# Side-chain replacements in a minibinder modelled against a Nocardia ferredoxin

The surface that the binder covered on its target, a ferredoxin from Nocardia, was made of short helical stretches and the loops beside them. It presented aliphatic side chains, prolines and tryptophans, interspersed with charged residues. The binder, a 93-residue miniprotein, lay against it mainly through its β-strands. All structures and outcomes described here are model predictions, and none was tested by experiment.

Target sequence: MYWDPLPTVRASASLRNVGWDDGRLLDPPDTYLRGMWENRDWRNVPGPFYGAQTDTCWAGRPIAPDHIVYEDGYGGELVFRQPQNARQTQRVLSAAWTDPFMAYACDGGDHWNLELIRTWWAERASLRVWIDAVDSKWSISEDPVTRDAAKGLRDFRSYLDNGLQTYLREYGFWLENHRPALPEETLPDLGD

Starting binder sequence: MRRVEIDIEFDLDDELKLLKFPDNINVTVVKLPEDNILVIPIARPGGHAIVIIDGDDITVTKKGDIESVEVDVEREGDVLRIKLKLEIRDRRR

Structure prediction before any mutation:
């Protein structure tokens, strides 16, 4: 069932005691979530969050390892697993806060629709080819940060095969209906 | 060459600590869930570094205008005291 992270994002600067480690408040989201949709890398998984030419130079993934991977060109961050609870949202926000270019965004819901999700899903084989190629290089690096980045890509590949389609169908329903699907409701097909 | 000294106290019972310093230097301390490994991303406009503390082994990776990171770690019970000394290249040339 789809869980909307935006209420947690809006609360992140206002509620000192909302589940943040050590009670730390993040800065107001609009001061560091300034990424632009047109700068989005296509490999970001559809959903509220995306990276748009970020450059933490490999600092983002250690903060949110279940959610962030790197592309192999300039090292931009990709959101590969959207947060599905407040704690996960906190991790993604913390990674975004660390980006000195402030180039993460959380306005994916203003841009995604079911047709765009289907178009993205149709490219999953190309995405897998890219993942496999980069994993083969990064897994044998002598740099442990690079080897960990490779593990992130393997996690992305695993998610492509196990769970991502369900998430995207739930998100597509949510975008069209502005509510989560009930258990008995049919989720939209993404195609093959 | 600009020198910045950062003092961090990290409670080993925590998983994450976010720190902001002057000149938009963002430092995060992350404890990996498996055991005693700390990862400390340091990010600023123009450069970044990652410090990995694995027991006695300290690894530093850096890019951009961060020329060096010196790391000193002392443990007092459940708290680590981490001192970072950064050397940051003055702009371009």
């Amino acid at each position: 069932m789809y869980w909307d992270p935006l209420p947690t994002v809006r609360a992140s600067a206002s509620l000192r005691n909302v589940g943040w480690d050590d009670g730390r408040l993040l800065d107001p989201p609009d001061t560091y979530l300034r990424g632009m949709w047109e700068n989005r890398d296509w490999r970001n998984v559809p959903g509220p969050f995306y990276g748009a030419q970020t450059d933490t130079c490999w600092a983002g993934r250690p903060i949110a390892p279940d959610h962030i991977v790197y592309e192999d060109g300039y090292g931009g961050e990709l959101v590969f697993r959207q947060p599905q609870n407040a704690r996960q949202t906190q991790r993604v926000l913390s990674a975004a806060w660390t980006d000195p270019f402030m180039a993460y965004a959380c306005d994916g819901g203003d841009h995604w629709n079911l047709e765009l999700i289907r178009t993205w899903w149709a490219e999953r084989a190309s995405l897998r080819v890219w993942i496999d190629a980069v994993d083969s290089k990064w897994s044998i690096s002598e740099d442990p940060v690079t080897r960990d980045a490779a593990k992130g890509l393997r996690d992305f590949r695993s998610y492509l095969d196990n769970g991502l389609q369900t998430y995207l169908r739930e998100y597509g329903f949510w975008l069209e209906n502005h509510r989560p699907a009930l258990p008995e409701e049919t989720l939209p097909d993404l195609g093959d | 060459m600009r020198r910045v000294e950062i003092d961090i106290e990290f409670d080993l019972d925590d998983e994450l600590k976010l720190l902001k310093f002057p000149d938009n230097i963002n430092v995060t301390v992350v404890k990996l869930p498996e055991d005693n490994i700390l990862v400390i991303p340091i990010a600023r406009p123009g450069g970044h570094a990652i410090v990995i503390i694995d027991g006695d082994d300290i690894t530093v990776t850096k890019k951009g205008d961060i020329e060096s990171v010196e790391v000193d770690v002392e443990r007092e019970g459940d708290v680590l005291r981490i001192k970072l000394k950064l050397e940051i290249r003055d702009r371009r040339r």

In the starting model, binder strands 2 and 3 lay over target I63, S94, W97 and T98, while strands 4 to 6 reached target T56 to A59, P62, P100 and V145. Salt bridges joined binder E15 to target R91 and binder K20 to target D27. Each mutant was made from, and compared with, the parent sequence, meaning the best design up to that point. All replacements were in the binder.

## The patch at target A59, P62 and I63

The double mutant V30W and P41K was flagged for a possible loss of affinity, and the parent sequence was kept. V30, on strand 3, had packed against target P62 and I63, and P41, on strand 4, against target A59. The mutant could not be placed reliably on the target. A bulky indole or a charged lysine could each be hard to fit into this nonpolar patch, but their effects were not separated.

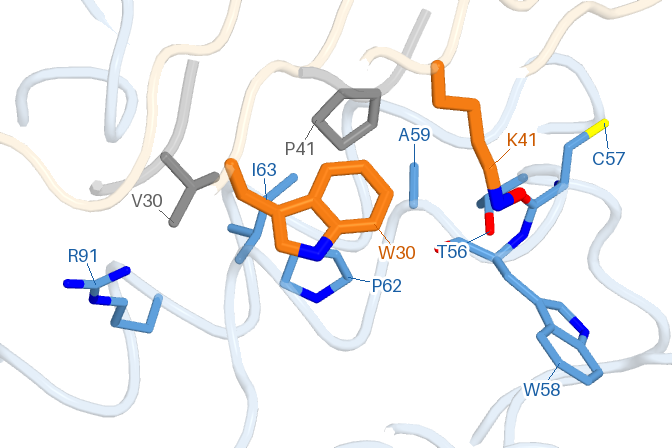
V30W and P41K near target A59, P62 and I63, with old side chains in gray, new ones in orange and target residues in blue. These views use one predicted model apiece and draw its polar contacts as dashes; the text follows the consensus of the predictions, so the two can differ.

For P41V alone, the predicted change in binding was an increase, and the replacement was carried forward. Valine rested on target A59, as proline had, so the contacts did not explain the gain. One plausible reason is that valine stays small and nonpolar while suiting a β-strand better than proline, which lacks a backbone NH.

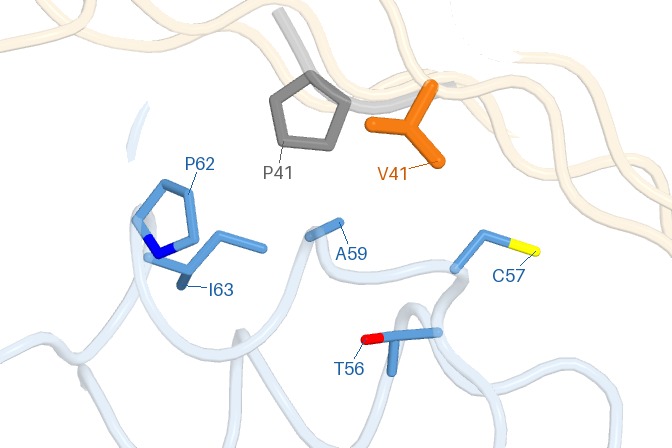
P41V beside target A59, P62 and I63.

## The face of target W97

The modelled grip of the L18A mutant loosened sharply, and it was discarded. L18, on strand 2, had lain against target S94 and W97; with alanine there, no dependable binding arrangement emerged. Leucine probably supplied nonpolar surface against the tryptophan that a methyl group could not replace.

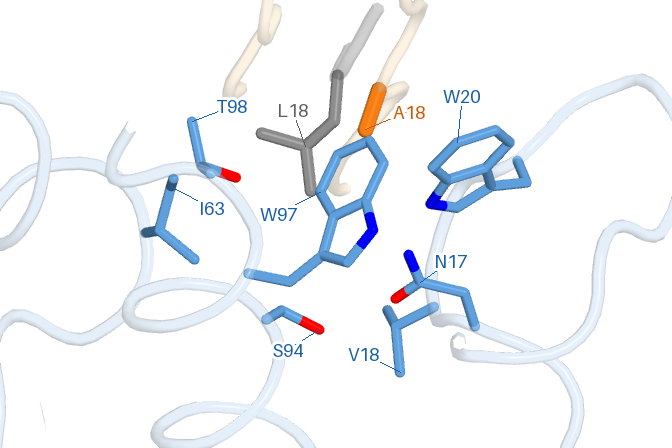
L18A with target S94, W97 and neighbouring residues.

K20M with E34Q was marked as a possible large loss of affinity and was not retained. K20, on strand 2, had both paired with target D27 and packed on target W97, whereas the loop residue E34 had no consistent partner. The mutant's position on the target was uncertain. Methionine keeps a long nonpolar chain but cannot form a salt bridge, which makes K20M the likelier cause, although it was not examined alone.

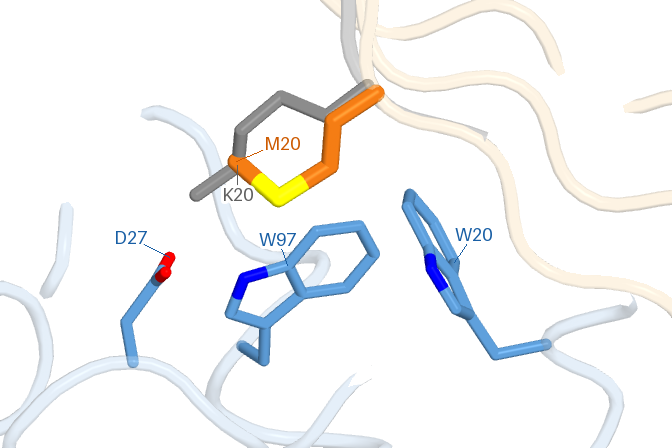
K20M near target D27 and W97, with the mutant laid onto the earlier design's pose.

## Target P100, F101 and the neighbouring surface

Computed binding increased for L32V with P45R, and this mutant became the parent sequence. Shortening L32, on strand 3, removed its contact with target V145. In the loop at binder position 45, proline had made no lasting contact, but arginine packed on target P100 and F101. Binder V41 also reached target P62, and binder N26 recovered the hydrogen bond to the target W97 backbone seen in the starting model. Arginine's long chain and flat end can lie against rings, which may have helped, but the gain belonged to the pair.

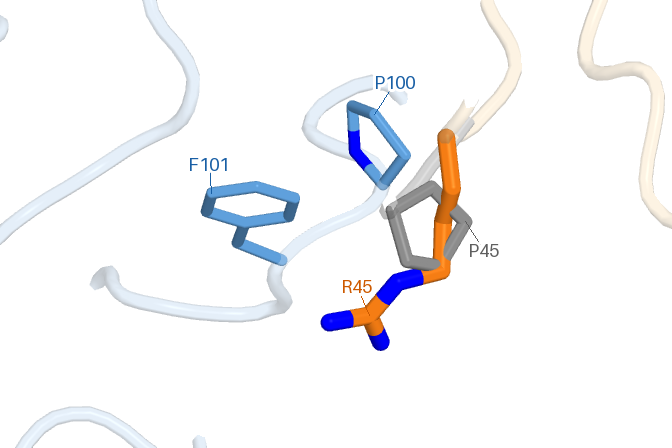
P45R beside target P100 and F101.

With L18M and T28Y together, the predicted grip slackened greatly, so neither was kept. L18 had packed on target S94 and W97, while T28, on strand 3, had touched target I63 and hydrogen-bonded to target T98. No trustworthy pose was found for the mutant. Tyrosine may have been too large for this site, or flexible methionine may have fitted less well than branched leucine.

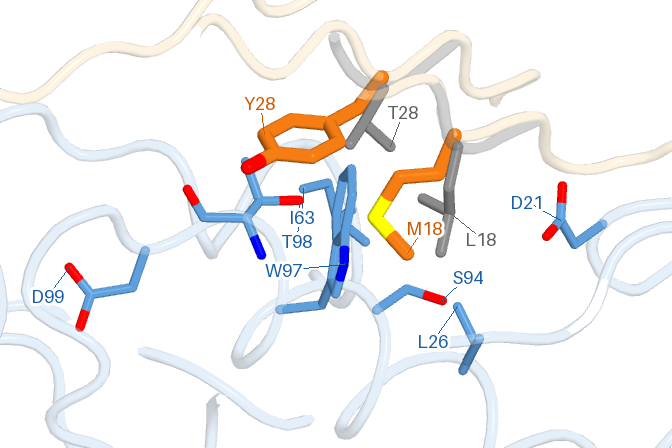
L18M and T28Y near target I63, S94, W97 and T98, with the mutant laid onto the earlier design's pose.

I37V registered as probably neutral for predicted affinity, and the parent sequence stood. Neither side chain at this strand 4 position made a persistent contact with the target, consistent with the loss of one carbon mattering little.

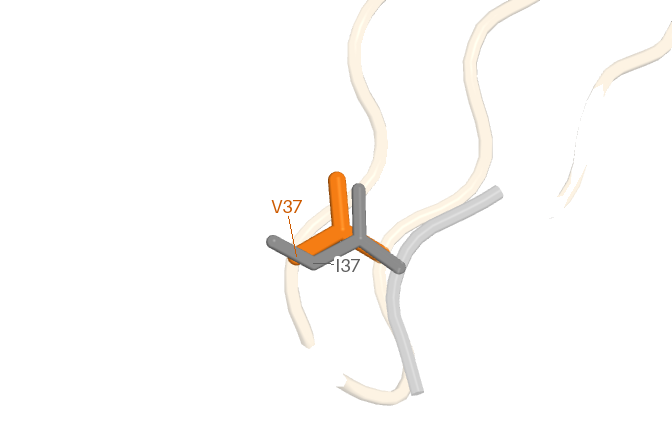
I37V, with no target residue close enough to be drawn.

## Target W97 and T98

The computed effect of N26R on binding was an increase, and arginine was carried forward. Like asparagine, it packed on target W97 from strand 3 and hydrogen-bonded to that residue's backbone. The unchanged contacts left the improvement unexplained, although a longer, flexible hydrogen-bond donor might satisfy the backbone more easily while lying along the ring.

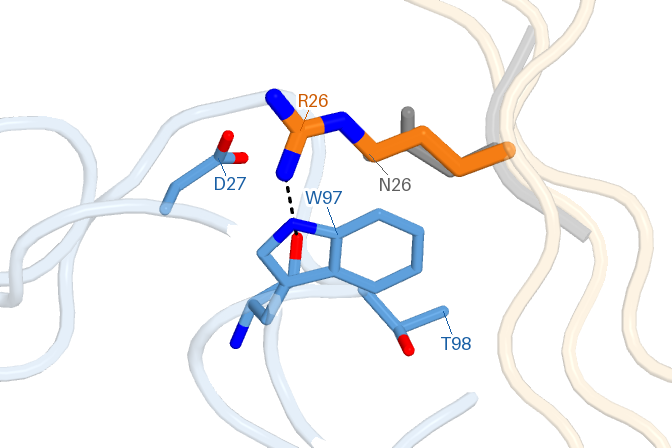
N26R near target D27, W97 and T98.

The modelled hold of the R26V mutant was far weaker, and arginine stayed. Where R26 had provided both packing and a hydrogen bond at target W97, valine gave no reliable pose. Its short, nonpolar side chain cannot donate a hydrogen bond, a capacity that asparagine and arginine share.

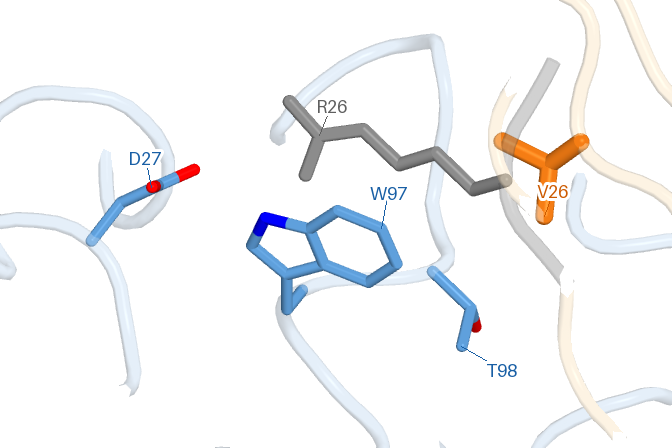
R26V near target D27, W97 and T98.

R26Y drew a flag for a possible large drop in affinity and was set aside. Tyrosine kept neither of arginine's interactions with target W97 and found no steady alternative. The binder shifted, losing the salt bridges from its E15 and K20 to target R87 and D27, along with the packing of its A43 on target P100. A hydroxyl on a rigid ring was apparently no substitute for a more adaptable polar side chain.

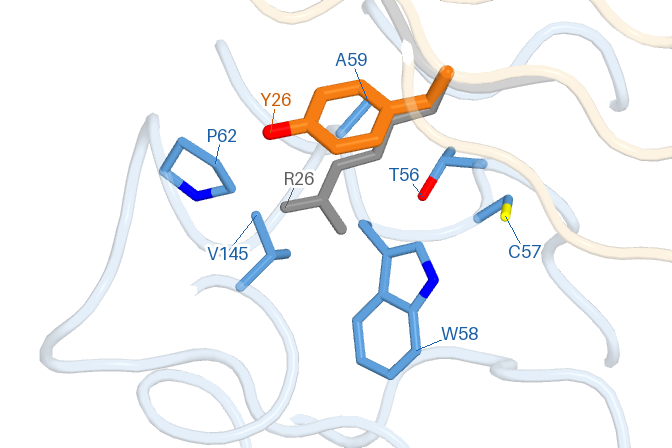
R26Y with target T56 to A59, P62 and V145, the old binder being laid onto the new pose.

L18A, made again in the current parent sequence, gave a large decrease in predicted binding and was rejected. Leucine had contacted target L25, S94 and W97, whereas alanine reached only W97, and binder A43 also came away from target P100. The agreement between two backgrounds supported a need for leucine's bulk here.

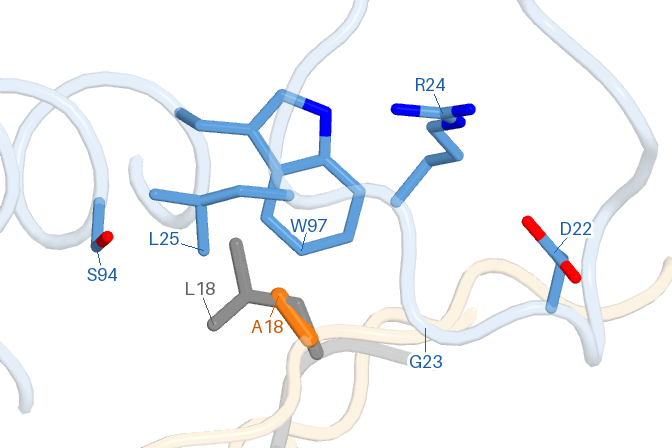
L18A with target L25, S94 and W97 among the surrounding residues.

## Target I63 and the C57 loop

The predicted grip of the T28A and H48S double mutant tightened greatly, making it the new parent sequence. A28 still packed on target I63 but gave up threonine's hydrogen bond to target T98. On strand 5, S48 kept histidine's contact with target C57 and added a hydrogen bond to its backbone. Packing also appeared from binder R26 to target T98, from binder R45 again to target P100, and from binder I52 to target P144. Two smaller side chains may have let the sheet settle closer, but neither replacement could be credited alone.

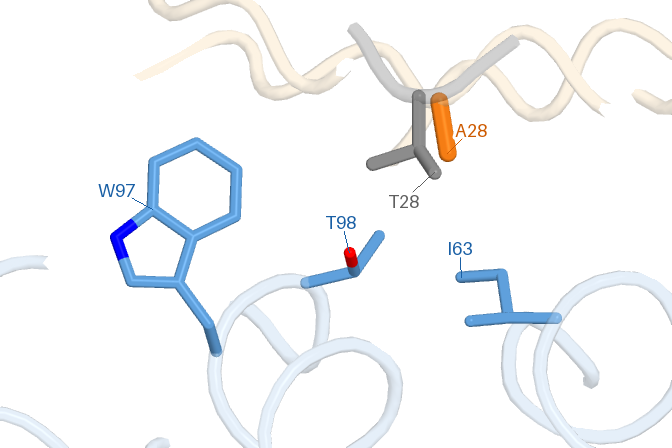
T28A near target I63, W97 and T98.

L16A with R26A was flagged as a possible major loss of affinity and was dropped. On strand 2, L16 had packed on target I63, whereas A16 touched target W20 instead. A26 stayed against target W97 and T98 but lacked the backbone hydrogen bond. Binder L18 and I50 gained contacts with target W20 and P62, respectively, while binder V30, A43 and I52 lost theirs with target P62, P100 and P144. The result fitted a need for a donor at position 26, although the loss of leucine could also have accounted for it.

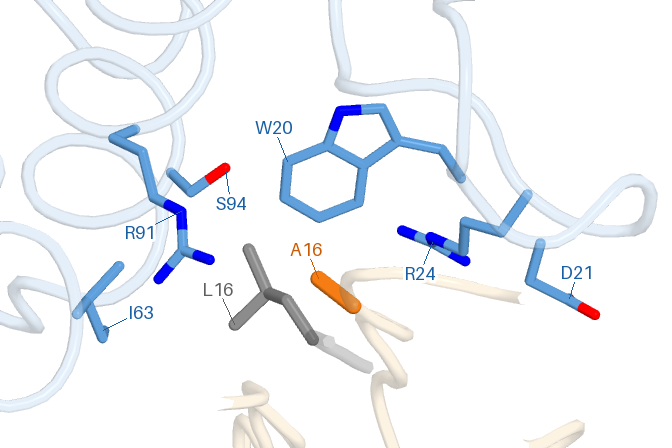
L16A near target W20, I63 and R91.

## The margins at target R24 and P144

For K17R, the computed change in binding was essentially none, and lysine was retained. K17, on strand 2, had no regular partner, and arginine only grazed target R24. Exchanging one positive residue for another at the rim presumably offered little.

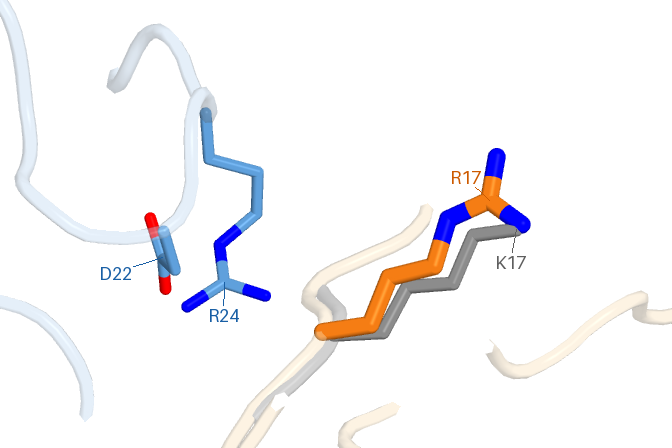
K17R near target D22 and R24.

The modelled grip of the T59F mutant neither tightened nor loosened appreciably, so threonine remained. Both side chains at this strand 6 position packed on target P144. The aromatic ring found no additional partner, suggesting that this edge tolerated bulk without rewarding it.

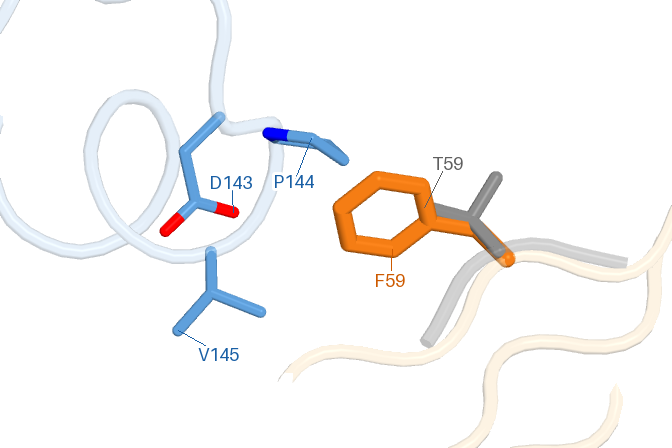
T59F beside target D143, P144 and V145.

## The interface as a whole

The best design overall was the T28A and H48S mutant, which also carried P41V, L32V, P45R and N26R. Its predicted binding was far better than that of the starting design, and its interface was modelled with confidence.

Final binder sequence: MRRVEIDIEFDLDDELKLLKFPDNIRVAVVKVPEDNILVIVIARRGGSAIVIIDGDDITVTKKGDIESVEVDVEREGDVLRIKLKLEIRDRRR

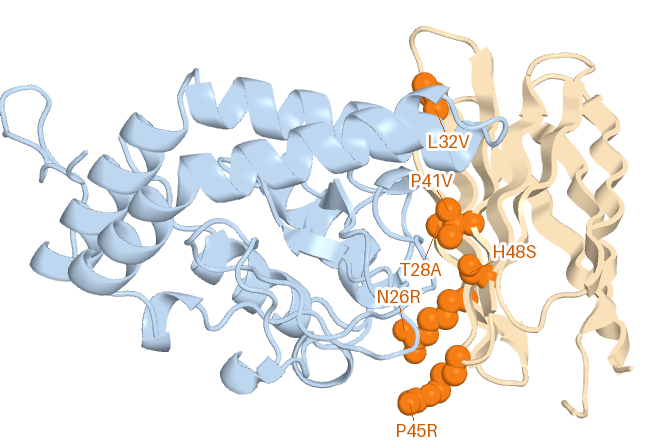
The whole final complex, with the target in pale blue, the binder in pale orange and side chains that differ from the start as orange spheres.

The predictions favored a binder that covered target W97 with leucine at position 18 and a flexible hydrogen-bond donor, preferably arginine, at position 26. Binder K20 also lay on that ring, although its salt bridge was absent from the final model. Over target A59, P62 and I63, the favored design used aliphatic side chains at binder positions 16, 28, 30, 39 and 41, with valine preferred to proline at 41. Around this core, binder S48 bonded to the target C57 backbone and binder R45 lay on target P100 and F101, each having arrived in a paired replacement. Binder E15 paired with target R87 and R91, and binder T61 hydrogen-bonded to target D143, though neither was varied.

The models argued most clearly against alanine at binder position 18 and valine or tyrosine at 26. On the weaker evidence of double mutants, they also disfavored large aromatics at 28 or 30, lysine at 41, methionine at 18 or 20, and alanine at 16 or 26. The replacements tried at 17, 37 and 59 made little predicted difference.